A minibinder against a helical face of a winged helix protein

The target was a winged helix DNA-binding domain-containing protein from Polynucleobacter, possibly a single domain of a longer chain. Its largely helical site posed a problem of mixed chemistry, with aromatic and aliphatic side chains lying among glutamates, arginines and lysines. Covering nonpolar surface releases water and generally favors association, but covering a charge is costly unless a polar partner replaces that water. A binder had to reconcile these demands on one surface.

The target sequence was: MGNTYLRFFRLMSAINNPAFPTLDDTSRKILEVVSAEAYLSNRYLTVKQLIEMNALGSKANLHSRLLGLVESGYIKLVPQSDARYKDIIPTAKTKKYFDTLSKAIKKSLEA

The starting design, a 77-residue minibinder that met the target with three helices, was: MTRAERLEAKIREIVEELKEKQPPELVEQAESLLNLFKFMVRQMKEAGKSEDEIGYFAVKYAMAFVLLVEMLIEEYN

Folding the sequences together gives this model.
Amino acid sequence: MGNTYLRFFRLMSAINNPAFPTLDDTSRKILEVVSAEAYLSNRYLTVKQLIEMNALGSKANLHSRLLGLVESGYIKLVPQSDARYKDIIPTAKTKKYFDTLSKAIKKSLEA
Amino acid sequence: MTRAERLEAKIREIVEELKEKQPPELVEQAESLLNLFKFMVRQMKEAGKSEDEIGYFAVKYAMAFVLLVEMLIEEYN
Repeated sequence: MGNTYLRFFRLMSAINNPAFPTLDDTSRKILEVVSAEAYLSNRYLTVKQLIEMNALGSKANLHSRLLGLVESGYIKLVPQSDARYKDIIPTAKTKKYFDTLSKAIKKSLEA
Repeated sequence: MTRAERLEAKIREIVEELKEKQPPELVEQAESLLNLFKFMVRQMKEAGKSEDEIGYFAVKYAMAFVLLVEMLIEEYN
């Protein structure tokens, strides 16, 4: 029986410091939050809600990185019925990104 | 509800699902991590951390929790 807390903190460390990141830190944070809302909480963040999360970065930097994620195909922006608000919807590419990362983390912990 | 509260509810939901299909030793480990989550969120609130900071911590915690549960299920099955 392994130590649950030790294994958990190793997973936390690996998530915070991915062995081979394909995205800059701010873009990864955006995807993490957007994906947790969509996949774990069954709701979408709006663009406004995301760029106001100052713990992740400045509004300007968050907005710039968000648009880069749209261009790269990780997310879509879909207007709500009130078009002033746009939902951030992760694509299959985002799911694949996290599946690949999870697989790499599990493999690294086998050693 | 805050992001941390929504993610706590999701972690609790997973723990309840585990009780139906998994051995008690796995469930006990998952429950311990739920309790640790609640403890750490409380400590961050008492330290004056912002809702955004606590919410982002909760995201990372939930990611690690889901991954560990997947690993435990594979080990027990």

All structures and outcomes described here were computed by a model, and none was measured experimentally. At each step a script made one swap in the binder, and the variant was compared with the parent sequence, meaning the best design up to that point.

1. The R6I variant was predicted to be an impaired binder. In the binder's first helix, R6 had formed a salt bridge with target E37 while lying against the like-charged target R43. Isoleucine gave up both contacts and touched target S41 instead, and binder R3 lost its packing against E37. The salt bridge was probably worth more than any relief from repulsion. The swap was discarded.

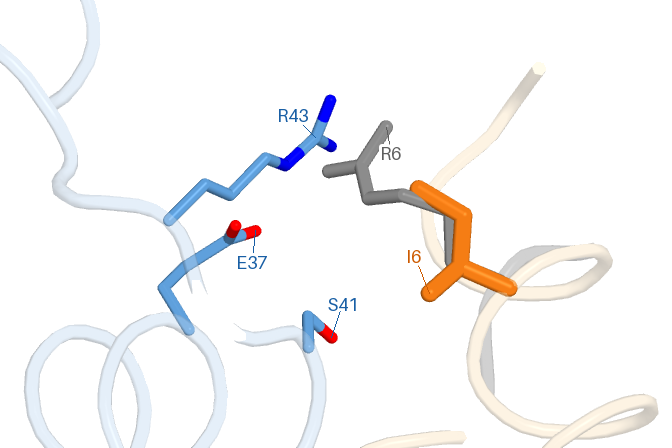
The R6I swap beside target E37, S41 and R43, with the old side chain gray, the new one orange and target residues blue, as in all the close-ups. In every panel, a dashed line is a polar contact in that particular model; the description keeps to bonds found in a majority of the models.

2. L36I, in the second helix, left the predicted affinity about unchanged. Leucine and isoleucine both rested against target Y5, suggesting that this ring could accept either branching pattern in a nonpolar neighbor. The parent sequence was retained.

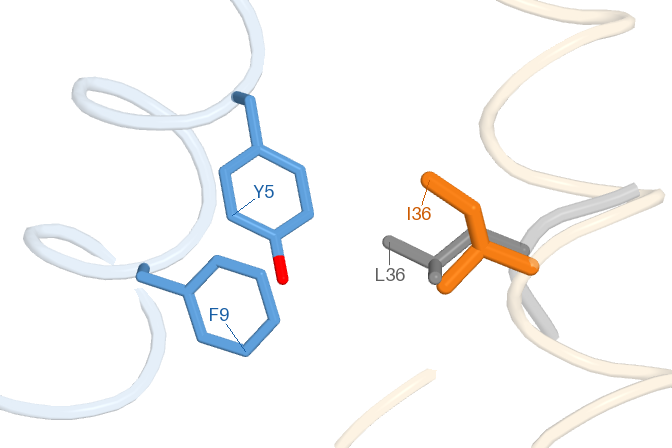
The L36I swap with target Y5 and F9.

3. According to the prediction, L68W made the binder no better or worse at holding the target. From the third helix, L68 had contacted target R7, F8 and L11. Tryptophan kept F8 and L11 and reached T4, but lost R7. Elsewhere, binder L36, Y61 and M71 gained contacts while Y56 and A64 lost some. These gains and losses may have canceled, and the swap was not adopted.

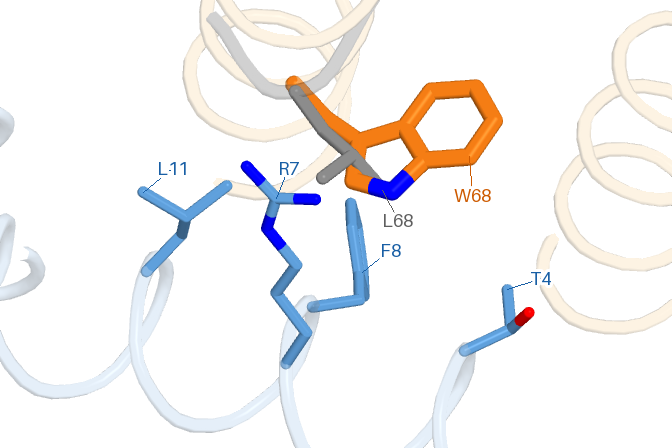
The L68W swap with target T4, R7, F8 and L11.

4. For K60Q, the predicted call was no appreciable effect on binding. This third-helix lysine had formed a salt bridge with target E32, donated a hydrogen bond to N16 and touched I15. Glutamine kept the hydrogen bond and lay against target M12, giving up the rest. A neutral polar side chain therefore seemed sufficient here, although it offered no reason to replace the lysine.

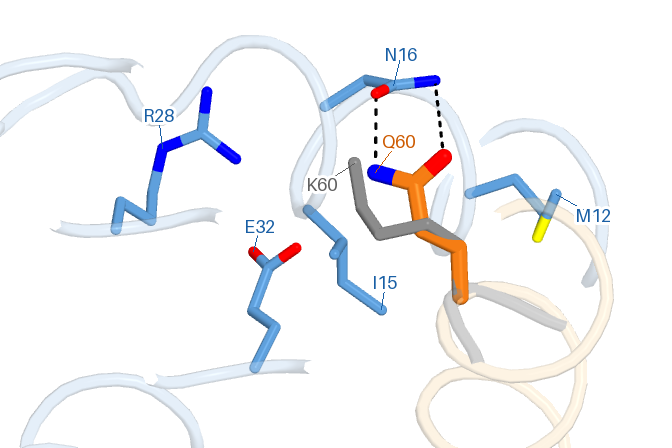
The K60Q swap with target M12, I15, N16, R28 and E32.

5. Between L68F and the parent sequence, the predicted advantage went to the variant. Phenylalanine preserved the leucine's contacts with target R7, F8 and L11 and added T4. Binder S32 and L36 also gained contacts with target Y5 and F9, respectively, although some packing was lost along the third helix. The phenyl ring plausibly suited this mostly nonpolar patch because it extended the coverage without sacrificing R7, as the larger tryptophan had done. L68F was carried forward.

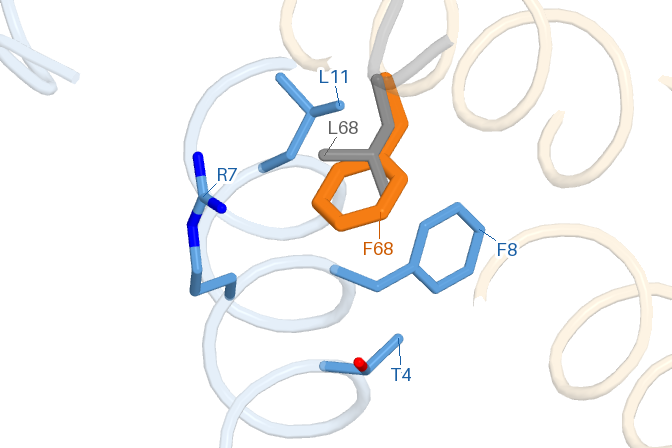
The L68F swap with target T4, R7, F8 and L11.

6. L72N was flagged by the model as a possible loss of affinity. Both leucine and asparagine only grazed target R7 from the third helix, so their direct contacts explained little. Binder F68 did lose its contact with R7, however, even as M63 and L67 gained others. Leucine may have helped to position that ring, or supported the helix better than asparagine, a poor helix former. L72 was kept.

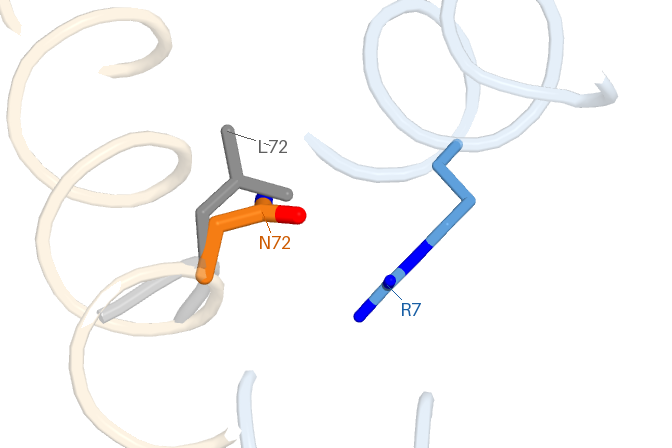
The L72N swap near target R7.

7. The E28F variant was judged an equivalent binder in the prediction. Glutamate in the second helix had touched target M1, and phenylalanine did the same. A chain terminus is often mobile, which may be why an aromatic ring earned nothing there. The parent sequence stood.

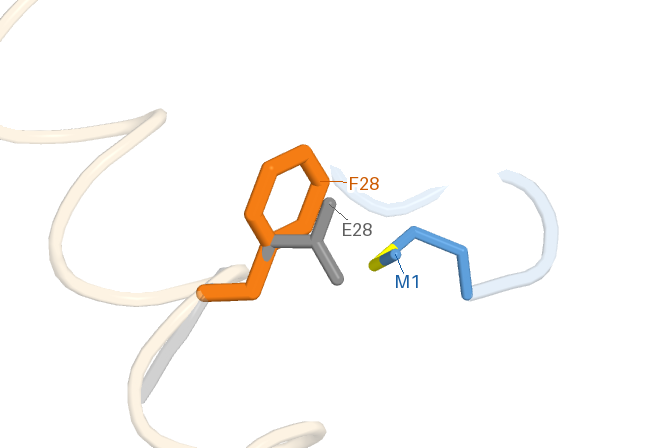
The E28F swap with target M1.

8. L7M raised the predicted affinity. In the first helix, leucine had leaned on target L40, whereas methionine reached target A36. Binder R3 gained contact with target V33 and binder R6 with S41, while binder V59 lost V33. The flexible, unbranched side chain may have fitted better over the small alanine and allowed the helix to settle against the target. The parent sequence now carried L7M+L68F.

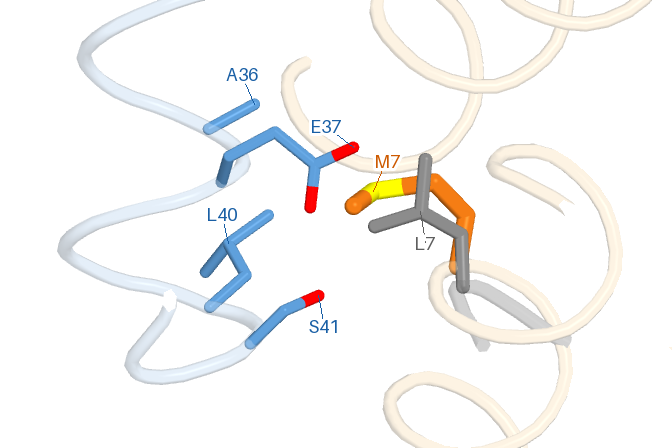
The L7M swap with target A36, E37, L40 and S41.

9. According to the model, M71P made the binder far worse at holding the target. Methionine had lain against target L11 and K106, but proline made no consistent contact. Binder L67 also lost its contact with K106, and binder E74 its salt bridge to that lysine, while K60, M63 and L67 picked up target I15. Proline lacks the backbone amide hydrogen that a helix needs, so it probably distorted the end of the third helix as well as removing nonpolar surface. The swap was rejected.

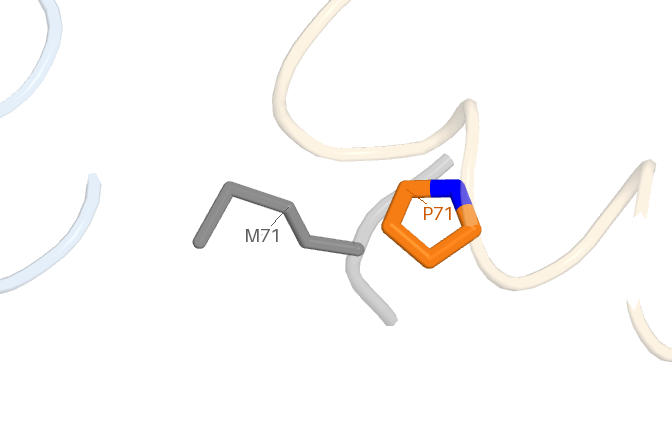
The M71P swap, with the old binder superimposed on the new pose and no target residue near enough to be drawn.

10. The predicted call on R6Y was a large reduction in binding. Tyrosine lay against target R43 and formed a hydrogen bond with it, but abandoned the arginine's salt bridge with E37 and its contact with S41. Binder R3 again lost its packing against E37. Both isoleucine and tyrosine had thus removed the repulsion with R43 and still fared worse, implying that the charge pair with E37 mattered more. R6 remained.

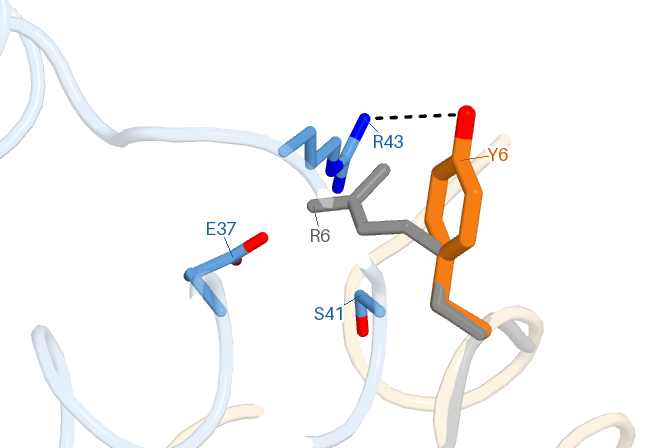
The R6Y swap with target E37, S41 and R43.

11. Y61F and the parent sequence were tied in predicted binding. The third-helix tyrosine had touched target F8 and M12, and phenylalanine kept only F8. The hydroxyl had made no hydrogen bond to the target, so the aromatic ring was probably the useful part. The swap was not taken up.

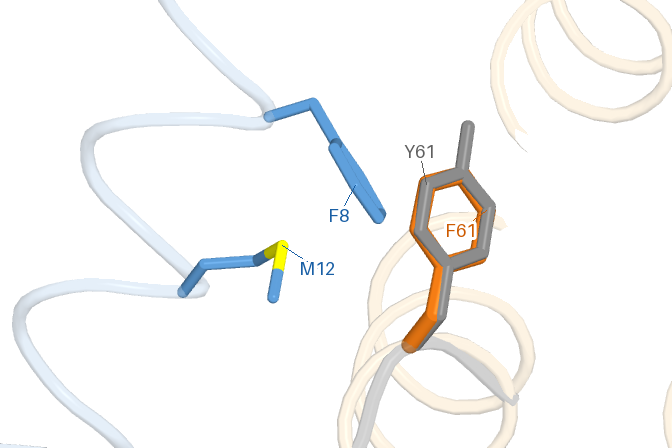
The Y61F swap with target F8 and M12.

12. The prediction marked L33Q as a possible affinity loss. From the second helix, leucine had spanned target T4, Y5 and F8. Glutamine retained only F8, and binder F68 lost its contact with target R7. An amide without a hydrogen-bonding partner was presumably a poor substitute for leucine beside these aromatic rings, and L33 was kept.

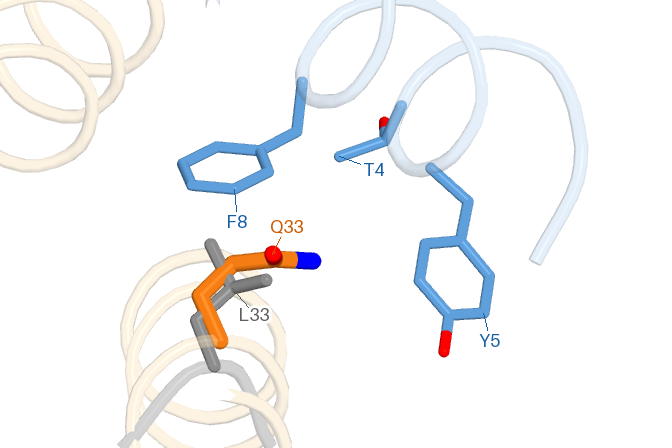
The L33Q swap with target T4, Y5 and F8.

13. The computed verdict on M63F was an equivalent binder. Methionine, in the third helix, had touched target E32 and F98. Phenylalanine kept E32 but exchanged F98 for S35, A36 and L40. The position appeared to allow two different nonpolar arrangements, and the wider reach brought no clear benefit. The parent sequence was unchanged.

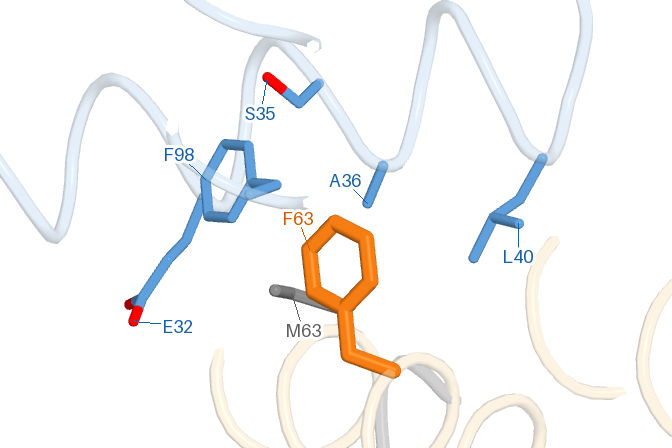
The M63F swap with target E32, S35, A36, L40 and F98.

14. V66I kept the predicted affinity at about the same level. Valine in the third helix had only brushed target L40, and the extra carbon of isoleucine made fuller contact. So small an addition of buried surface was perhaps too little to matter, and valine stayed.

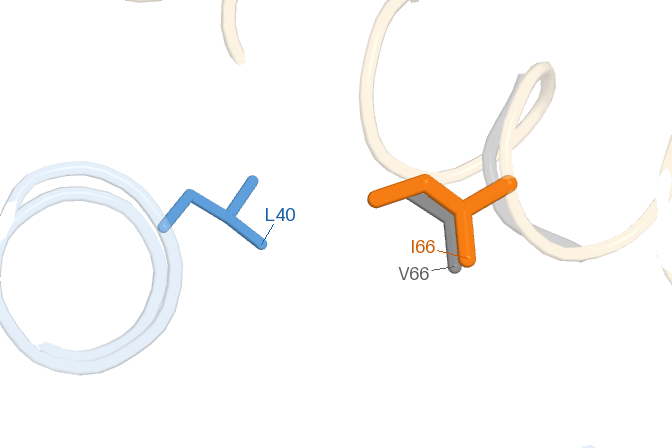
The V66I swap with target L40.

15. In the prediction, L67V left the binder holding the target about as well as before. The shorter side chain still met target L11 and K106 from the third helix, but no longer reached S102. Binder E70 gained packing against K106 and binder V59 against target V33, which may have compensated. The swap was not carried forward.

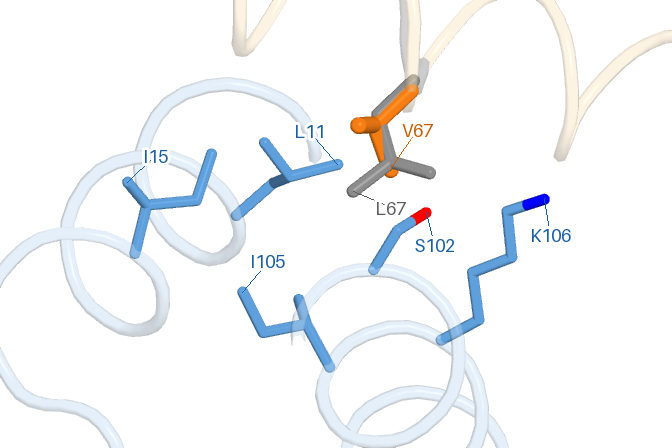
The L67V swap with target L11, I15, S102, I105 and K106.

16. F68A was predicted to reduce binding. Of the phenylalanine's contacts with target T4, R7, F8 and L11, alanine kept only F8, and new contacts from binder V59, K60 and M63 did not make up the difference. Together with the earlier variants, this suggested an optimum in size and shape: alanine left the patch underfilled, leucine and tryptophan each covered part of it, and phenylalanine covered it best. F68 was retained.

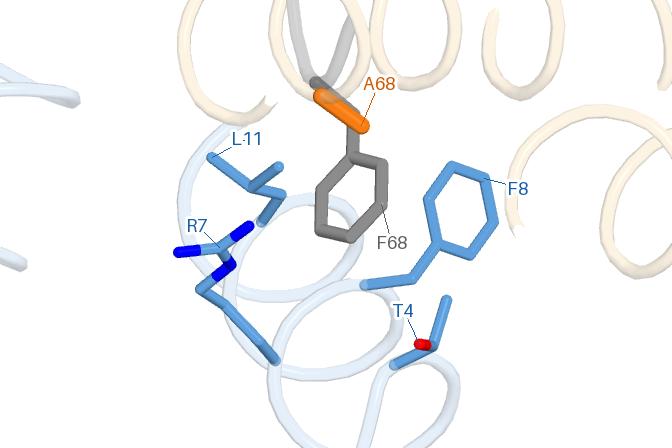
The F68A swap with target T4, R7, F8 and L11.

17. In the comparison with Q29W, the predicted advantage lay with the parent sequence. This second-helix glutamine had formed a hydrogen bond with target T4. Tryptophan touched T4 and Y5 but lacked that bond. Binder L33 lost T4, binder L36 lost Y5, and binder K60 lost its hydrogen bond to target N16. The bulky ring probably displaced useful neighbors in addition to removing a polar pairing, and the swap was dropped.

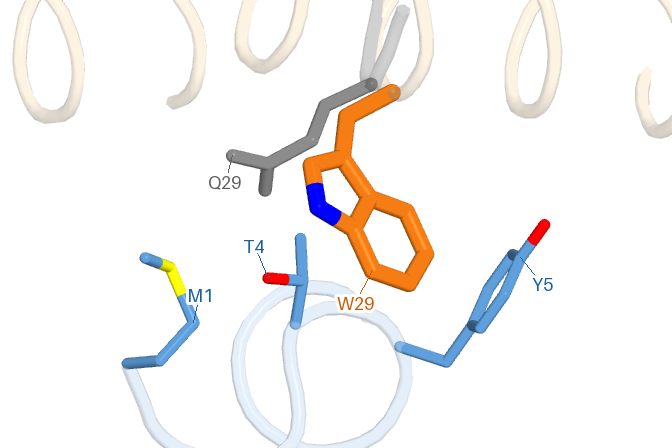
The Q29W swap with target M1, T4 and Y5.

18. R3M was flagged by the model as a possible gain in affinity. Near the start of the first helix, arginine had lain against target V33, E37 and M53 and formed a salt bridge with E37. Methionine gave up the salt bridge, kept that packing and added target L45. Binder M7 also gained contact with E37, and binder V59 with V33. These largely nonpolar surroundings plausibly favored an uncharged chain, particularly as binder R6 still paired with E37. R3M joined the parent sequence.

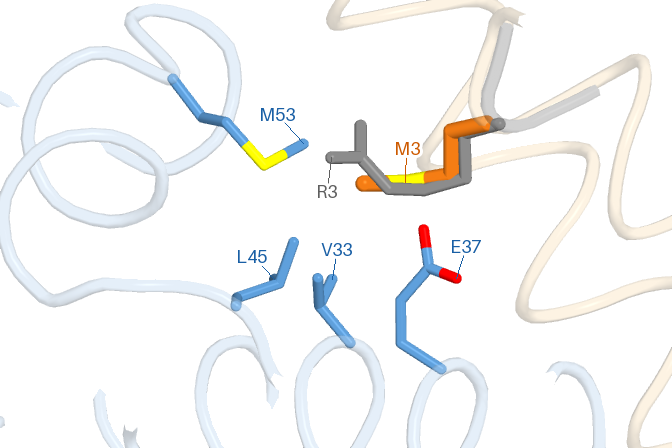
The R3M swap with target V33, E37, L45 and M53.

19. The A64S variant was predicted to be an equivalent binder. Alanine in the third helix had sat against target F8 and L11, whereas serine touched F8 and M12. Its similar size may explain why it was tolerated, although its hydroxyl found no hydrogen bond on the target. Alanine was kept.

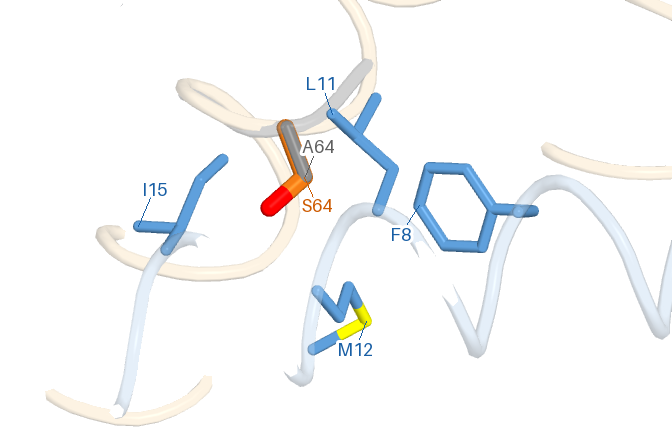
The A64S swap with target F8, L11, M12 and I15.

The best design overall carried R3M+L7M+L68F. It was predicted to be a far better binder than the starting design, and its interface was modelled with confidence.

Its sequence was: MTMAERMEAKIREIVEELKEKQPPELVEQAESLLNLFKFMVRQMKEAGKSEDEIGYFAVKYAMAFVLFVEMLIEEYN

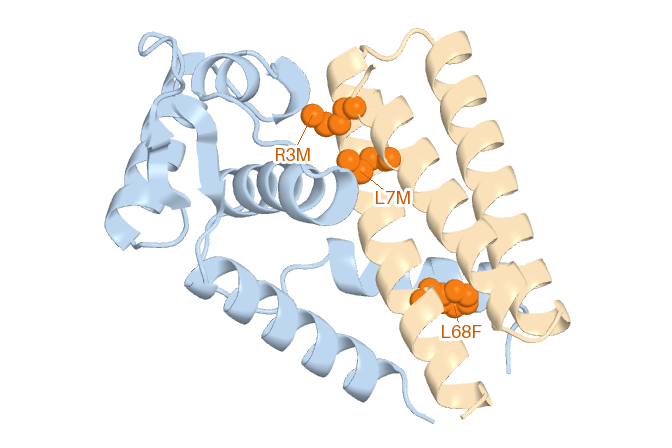
The final complex, with the target pale blue, the binder pale orange and the side chains that differ from the start shown as orange spheres.

Taken together, the predictions favored well-fitted nonpolar side chains in two regions. Over target T4, Y5, R7, F8 and L11, they preferred phenylalanine at binder position 68 and leucine at 33. Over target V33, A36, E37, L45 and M53, they preferred flexible methionines at binder positions 3 and 7. Alongside this packing, they favored arginine at binder position 6 to pair with target E37, glutamine at 29 to hydrogen-bond with target T4, and an intact end to the third helix, with M71 against target K106 and leucine at 72. Binder D52, Y56, V59, E70, E74 and E75 also contacted the target in the final model, but were never varied.

Binder positions 28, 36, 60, 61, 63, 64, 66 and 67 each tolerated the one alternative tried, and additional contacts alone did not guarantee a predicted gain. The changes that the predictions disfavored were removing the charge at binder position 6, placing a polar amide at 33 or 72, shrinking 68 to alanine, introducing tryptophan at 29, and breaking the helix with proline at 71.